# Editing a minibinder against an Enterobacterales peptidase

The target is a peptidase from Enterobacterales.

Target sequence: MSLSACTTKPPPAPNVRYQENLKTKCAAQLPRLTGTTGRDAAELLIIYLDIYGQCAARHNQLIDEINLRENLLNGKN

Starting binder sequence: SEKEFEKLLESAKRLIASKDFREAPPKLIKLAIRIVRLLIESGFRMSPKAQRIIASYLNEFADMIEKLQ

Modelled complex:
């Protein structure tokens, strides 16, 4: 039933639909170090931290919404 | 460019302490902190030995993130 997300957001219902940005997959492969300076290494670390933080937050929110829906549909299961 | 390096280190410290990252697995947090310490000790101009060590830790960090995703 919820296999396909609507690209338009209907305003009157509670926001129980999955938002489009929540269906974005996280980066599968991350860039690797190619420079030799501390700047290059620090910049790469920031990229990793930023990717992880944004992806983890999106994933956790999606999981919470899935669990909520499953609890409502299944009742006590 | 060295000024940029110090700005990037401060940004990394801030991100590690952020709410989004504080819930990361402990091994990932410890690795991020270790990389920051190595960068502070090595400075802007990394010796060839520091380059290899820091690259190795960065690769491990990326590998762990890729496995979590």
């Amino acid at each position: 039933m919820s296999l396909s997300a609507c690209t338009t957001k209907p305003p009157p219902a509670p926001n129980v639909r999955y938002q489009e940005n929540l269906k974005t997959k996280c980066a599968a492969q991350l860039p690797r170090l190619t420079g030799t300076t501390g700047r290059d290494a620090a910049e790469l670390l920031i990229i990793y931290l930023d990717i992880y933080g944004q992806c983890a937050a999106r994933h956790n929110q999606l999981i919470d919404e899935i669990n909520l829906r499953e609890n409502l549909l299944n009742g006590k299961n | 460019s060295e000024k940029e390096f110090e700005k990037l280190l401060e940004s990394a410290k801030r991100l590690i302490a952020s709410k989004d990252f504080r819930e990361a697995p402990p091994k990932l947090i410890k690795l991020a902190i270790r990389i920051v310490r190595l960068l502070i000790e090595s400075g802007f101009r990394m010796s060839p030995k520091a380059q290899r060590i820091i690259a190795s830790y960065l690769n491990e960090f990326a590998d762990m993130i890729e496995k979590l995703q």

Every structure and outcome described here is a computed prediction, not an experimental measurement.

## Helices 1 and 3 of the binder

Step 1. Briefly, what do Ala12→Tyr, Asn59→Trp and Ala62→Arg together do to binding?

Prediction: They impair it severely. The variant has no reliable placement on the target. In the parent (the best design so far, here the starting binder), Ala12 in helix 1 grazes target Leu45, Ile46 and Leu49. In helix 3, Asn59 grazes target Arg32, and Ala62 rests against target Leu30, Arg32 and Tyr48. Larger side chains may crowd these sites, and Arg62 would put a positive charge beside target Arg32, but no single edit can be blamed. The parent stays.

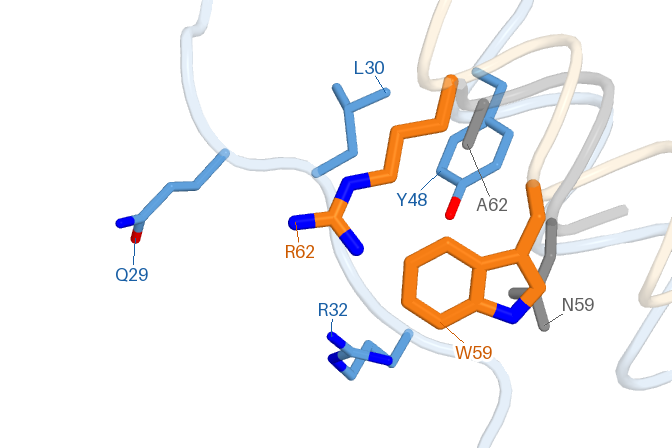
Ala62→Arg and Asn59→Trp, with old side chains in gray, new ones in orange, and target Gln29, Leu30, Arg32 and Tyr48 in blue. Only one of the repeated predictions is pictured each time, with dashes for its possible hydrogen bonds; the text follows the consensus of the predictions, so the two can differ.

Step 2. Does Ser11→Thr confer improved recognition of the target?

Prediction: No, recognition is essentially unaffected. Ser11 in helix 1 only brushes target Ile46, whereas threonine, with its extra methyl group, settles against it. Binder Leu8 also gains contact with target Arg39. These additions seem too small to matter, and the edit is not kept.

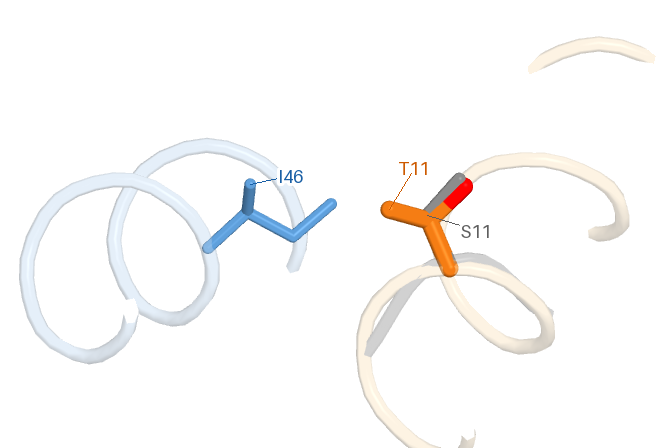
Ser11→Thr beside target Ile46.

Step 3. Does the variant with Leu15→Tyr, Met46→Ala and Glu66→Arg still hold onto the target as well as the parent?

Prediction: No, it holds on less well. In helix 1, Tyr15 keeps leucine's contact with target Leu49 but trades Ile46 for Asp50. Ala46 gives up the loop methionine's contacts with target Thr36, Thr37, Gly38 and Ala41. In helix 3, Arg66 still touches target Leu30, but loses glutamate's hydrogen bond to that residue's backbone and its salt bridge with target Arg32. Both the charge reversal and the lost packing are plausible costs. The edits are dropped.

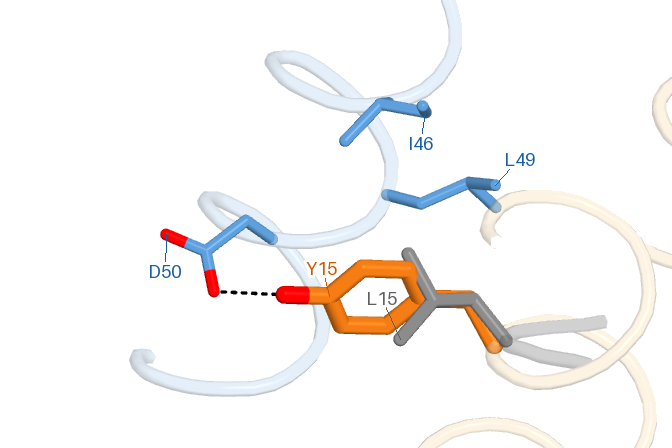
Leu15→Tyr with target Ile46, Leu49 and Asp50.

Step 4. In short, how do Leu39→Met, Ala62→Leu and Ile65→Val affect binding?

Prediction: They impair it greatly, and no dependable complex emerges. In the parent, Leu39 in helix 2 lies against target Ala41 and Ala42, while Ala62 and Ile65 in helix 3 share target Leu30 and Tyr48. All three replacements remain hydrophobic, which suggests that shape matters somewhere among these sites. The parent is retained.

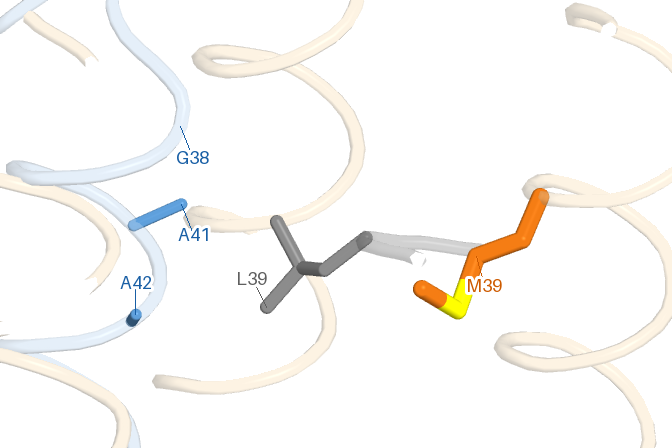
Leu39→Met near target Gly38, Ala41 and Ala42, with the variant laid onto the parent's pose.

## Along the target helix

Step 5. Do Phe5→Ser, Leu8→Tyr and Ala62→Phe improve recognition of the target?

Prediction: No, recognition worsens. Phe5 in helix 1 covers target Gly38, Arg39 and Ala42, and serine keeps none of these contacts. Nearby, Tyr8 hydrogen-bonds to target Glu43 and reaches Arg39, but leaves Ile46. Phe62 touches the same target residues as alanine, so bulk at position 62 need not dislodge the binder. Losing the Phe5 ring is a reasonable suspect, though it is not tested alone. Nothing is carried forward.

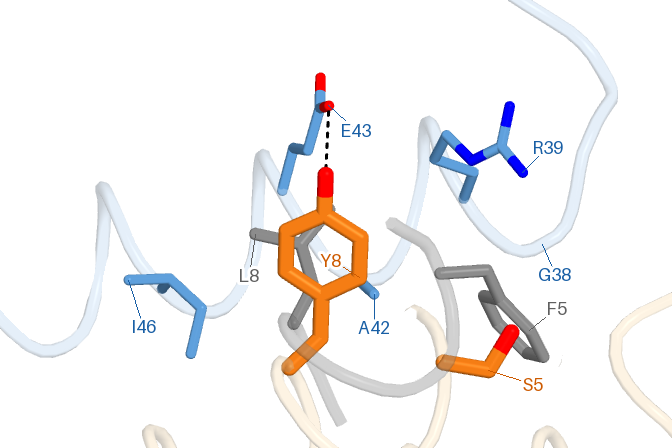
Leu8→Tyr and Phe5→Ser with target Gly38, Arg39, Ala42, Glu43 and Ile46.

Step 6. With Leu8→Tyr, Ile35→Tyr and Phe61→Val, does the binder hold on as well as before?

Prediction: No, it holds on far less well, and its position becomes uncertain. In the parent, Ile35 in helix 2 and Phe61 in helix 3 both meet target Leu45, and Phe61 also reaches target Tyr48 and Leu49. Tyr8 allows a defined complex in step 5, so suspicion leans toward enlarging one of these hydrophobic residues while shrinking the other. The parent stays.

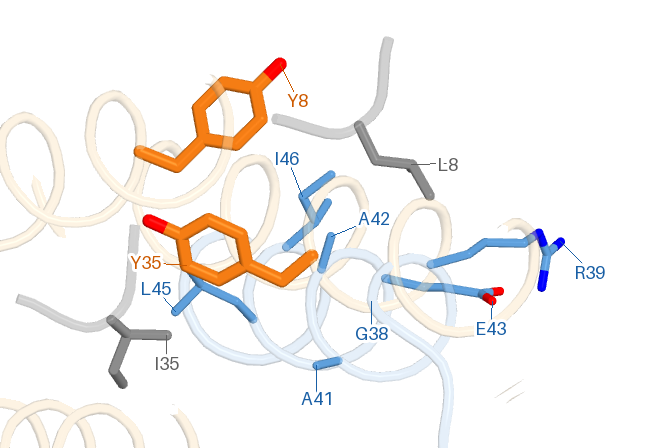
Leu8→Tyr and Ile35→Tyr overlaid on the parent's pose, near target residues including Ala42, Glu43, Leu45 and Ile46.

Step 7. Briefly, what does Leu15→Lys do to binding?

Prediction: It has no appreciable effect. Lysine's long hydrocarbon stem preserves the helix 1 contacts with target Ile46 and Leu49, and its charged tip adds a salt bridge with target Asp50. Meanwhile, binder Leu8 loses target Ile46. That loss, or the cost of drawing charges away from water, may offset the new pairing. Leu15 remains.

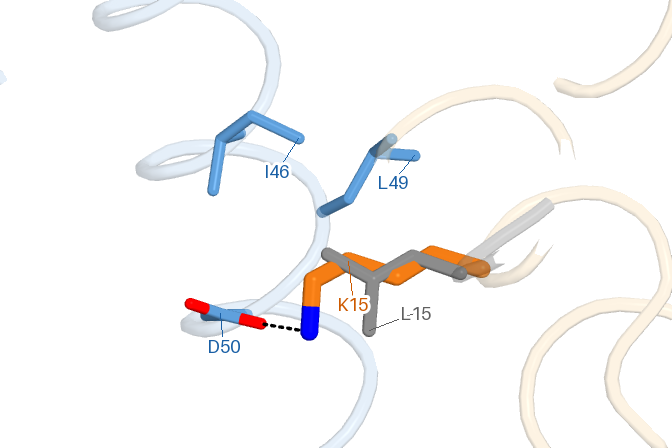
Leu15→Lys alongside target Ile46, Leu49 and Asp50.

Step 8. Does Phe61→Leu give better recognition of the target?

Prediction: No, recognition is about the same. Leu61 keeps contact with target Tyr48 but no longer reaches Leu45 or Leu49, while binder Ala12 now rests on target Leu45. An aromatic ring therefore appears dispensable at this helix 3 position. The parent keeps Phe61.

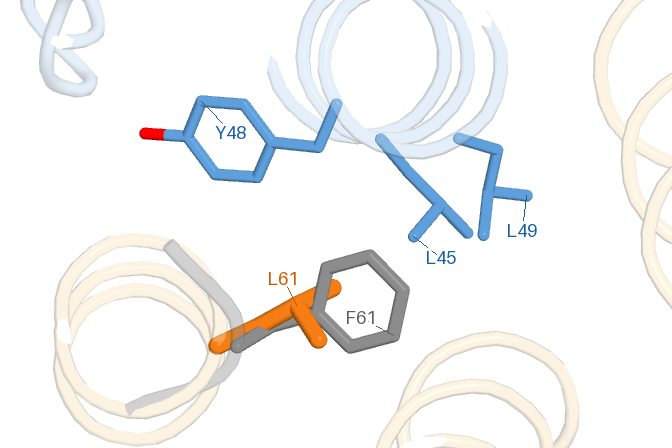
Phe61→Leu with target Leu45, Tyr48 and Leu49.

Step 9. Does the variant with Ser1→Phe, Phe5→Leu and Phe21→Tyr keep the parent's hold on the target?

Prediction: No, its hold is weaker, and the binder shifts. Neither Phe1 at the chain's start nor Leu5 makes a lasting target contact. Loop residue Phe21 lies against target Leu49 and Tyr52; as tyrosine it meets target Tyr52, Ala56 and His59 and forms a backbone hydrogen bond with target Asn60. Binder Glu4 loses its salt bridge with target Arg39, and binder Leu8 leaves target Ala42 and Glu43. The new contacts apparently fail to compensate for loosening the start of helix 1. The edits are discarded.

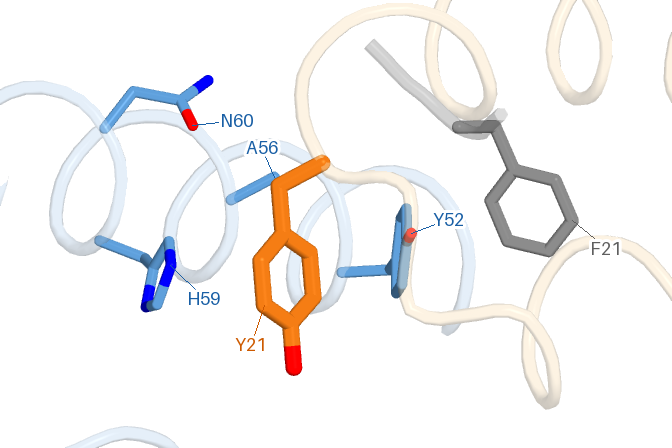
Phe21→Tyr with target Tyr52, Ala56, His59 and Asn60, the old binder laid onto the new pose.

## Helix 3 and the target loop around Leu30

Step 10. In brief, what happens to binding with Ala55→Asn, Glu66→Asp and Gln69→Phe?

Prediction: It is severely impaired, with no trustworthy bound arrangement. In the parent, Ala55 in helix 3 skims target Leu33, Glu66 engages target Leu30 and Arg32, and terminal Gln69 touches target Cys26 and Cys55. Aspartate preserves glutamate's charge but may be too short to keep its interactions. Either of the other edits could also be responsible. The parent is unchanged.

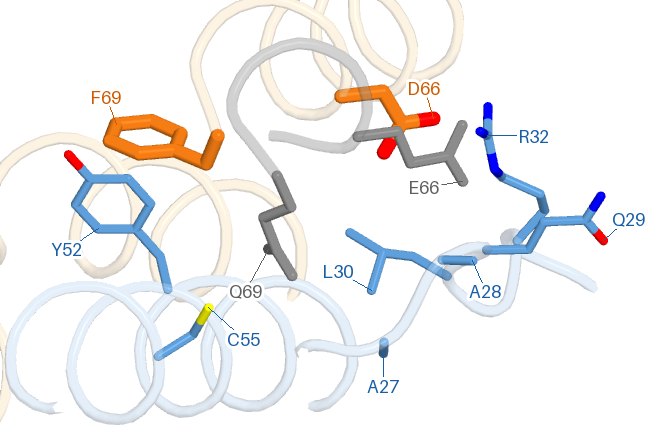
Gln69→Phe and Glu66→Asp superimposed on the parent's pose, near target residues including Ala28, Leu30, Arg32 and Cys55.

Step 11. Does Ile65→Tyr confer improved recognition of the target?

Prediction: Yes, recognition improves. Ile65 in helix 3 contacts target Leu30, Tyr48 and Tyr52. Tyrosine keeps Leu30 and Tyr52, leaves Tyr48, reaches Ala27 and Ile51, and hydrogen-bonds to the backbone of target Ala27. A ring with a polar tip seems well suited to this hydrophobic patch bordered by loop backbone. Elsewhere, binder Gln51 gains a hydrogen bond to the backbone of target Thr36, while binder Met46 and Phe61 lose some packing. As the only edit, Ile65→Tyr earns the credit, and this variant becomes the parent.

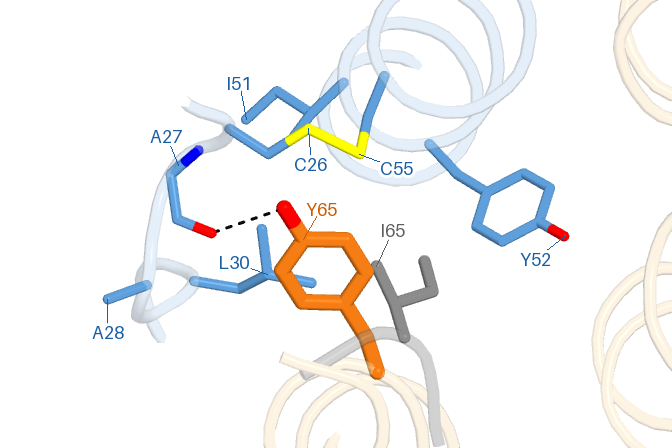
Ile65→Tyr among target residues including Ala27, Leu30, Ile51 and Tyr52.

Step 12. After Met46→Leu, Lys49→Ser and Phe61→Tyr, does the binder still hold on as well?

Prediction: No, it holds on much less well. In the loop, Leu46 retains target Gly38 but loses Thr37. Binder position 49 in helix 3 has no stable target contact with either side chain. Tyr61 keeps target Tyr48 and exchanges Leu49 for Leu30, while binder Ala24 and Leu28 leave target Tyr52. A hydroxyl at position 61 may be awkward in hydrophobic surroundings, but the contacts do not clearly explain so large a decline. The edits are dropped.

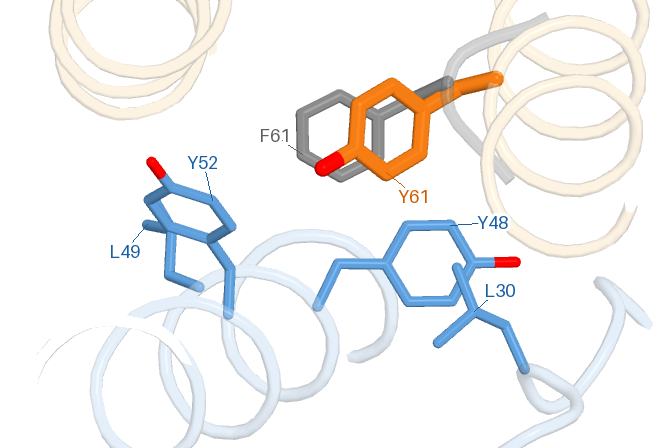
Phe61→Tyr with target Leu30, Tyr48, Leu49 and Tyr52.

## The surface around target Gly38 and Arg39

Step 13. Briefly, how do Leu8→Lys, Ala12→Ile and Phe44→Asp change binding?

Prediction: They improve it. In helix 1, Lys8 preserves leucine's contacts with target Ala42, Glu43 and Ile46, reaches Arg39, and adds a salt bridge with Glu43. Ile12 nestles against target Ala42, Leu45 and Ile46, where alanine makes only glancing contact. In the loop, Asp44 gives up target Thr37 but keeps the backbone-to-backbone hydrogen bond with target Gly38. It adds hydrogen bonds to the backbones of target Gly38 and Arg39, plus a salt bridge with Arg39. Aspartate often suits the free backbone NH groups at a helix's start, although this step cannot apportion the credit. All three edits enter the parent.

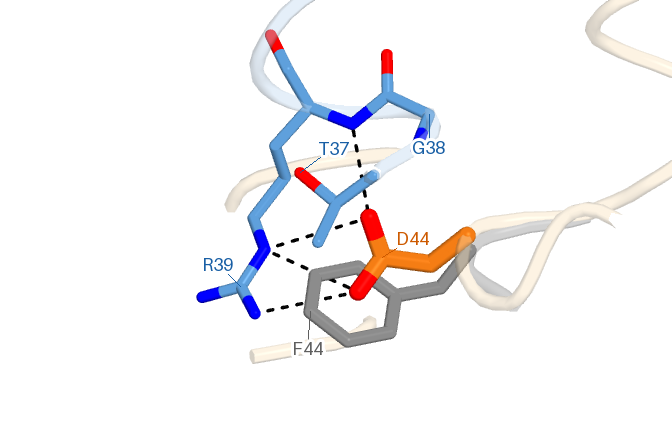
Phe44→Asp beside target Thr37, Gly38 and Arg39.

Step 14. Does Asp44→Leu improve recognition of the target?

Prediction: No, recognition is essentially unchanged. Leu44 keeps the loop's backbone hydrogen bond with target Gly38 and still touches target Arg39. Aspartate's additional hydrogen bonds and salt bridge disappear, as does binder Glu4's salt bridge with target Arg39. Those polar contacts seem to contribute little overall. The parent keeps Asp44.

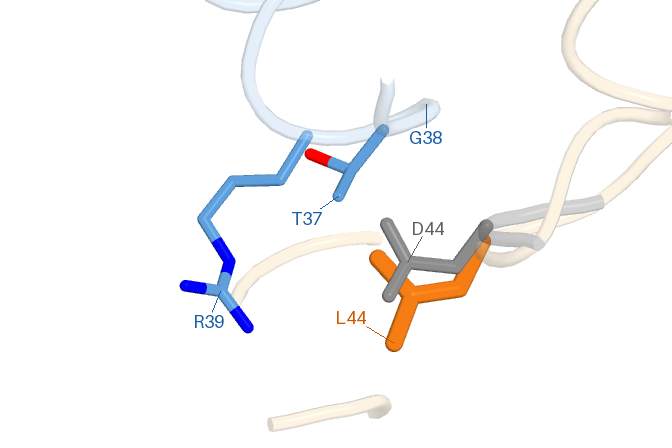
Asp44→Leu with target Thr37, Gly38 and Arg39.

Step 15. Does the Asp44→Gln variant still hold onto the target as well as before?

Prediction: Yes, about as well. Of aspartate's contacts, Gln44 retains only the backbone-to-backbone hydrogen bond with target Gly38. Acidic, hydrophobic and neutral polar side chains thus fare alike in this loop, suggesting that the gain in step 13 owes more to Lys8, Ile12 or both. Asp44 stays.

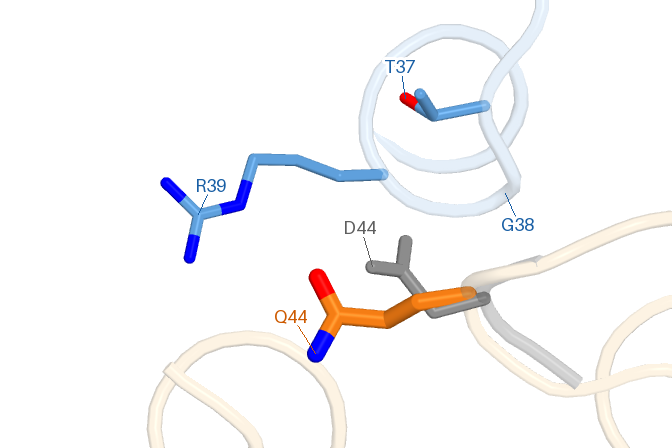
Asp44→Gln next to target Thr37, Gly38 and Arg39.

Step 16. In short, what do Ile12→Ala, Asp44→Phe and Phe61→Val do to binding?

Prediction: They impair it greatly. Ala12 keeps target Leu45 but loses Ala42 and Ile46, and binder Lys8 loses its salt bridge with target Glu43. Phe44 sheds aspartate's extra polar contacts while keeping the backbone bond to target Gly38. Val61 still touches target Tyr48. Given the tolerance at position 44, the likelier causes are the loss of Ile12 and the introduction of valine, a short, branched residue less suited to helices. The edits are not kept.

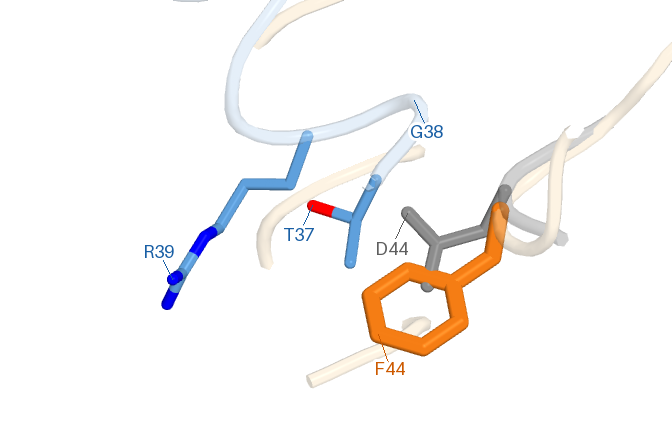
Asp44→Phe with target Thr37, Gly38 and Arg39.

## The whole interface

The best design comes from step 13 and carries Leu8→Lys, Ala12→Ile, Phe44→Asp and Ile65→Tyr. It is predicted to fare far better than the starting binder, and its interface is modelled with confidence.

Final binder sequence: SEKEFEKKLESIKRLIASKDFREAPPKLIKLAIRIVRLLIESGDRMSPKAQRIIASYLNEFADMYEKLQ

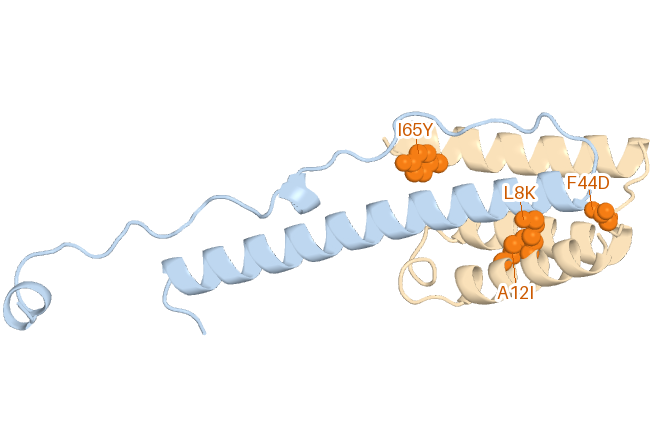
The final complex, with the target in pale blue, the binder in pale orange, and side chains that differ from the start as orange spheres.

The predictions favor hydrophobic coverage of target Ala42, Leu45, Ile46, Tyr48, Leu49 and Tyr52, supplied by binder residues including Phe5, Ile12, Phe21, Ile35, Leu39 and Leu58. The clearest single preference is tyrosine at binder position 65, which combines packing with a hydrogen bond to target Ala27's backbone. Lys8, opposite target Glu43, and Ile12 are supported jointly. Glu66, opposite target Arg32, looks worth preserving, although it is only replaced alongside other edits.

The predictions leave room for threonine at binder position 11, lysine at 15 and leucine at 61. Position 44 accepts varied side chains, all of which keep its backbone paired with target Gly38. They disfavor the combinations tried that replace Phe5 or Met46, enlarge Ala62, shorten Glu66 or reverse its charge, or put valine or tyrosine at position 61, though none of these changes is shown to be harmful on its own.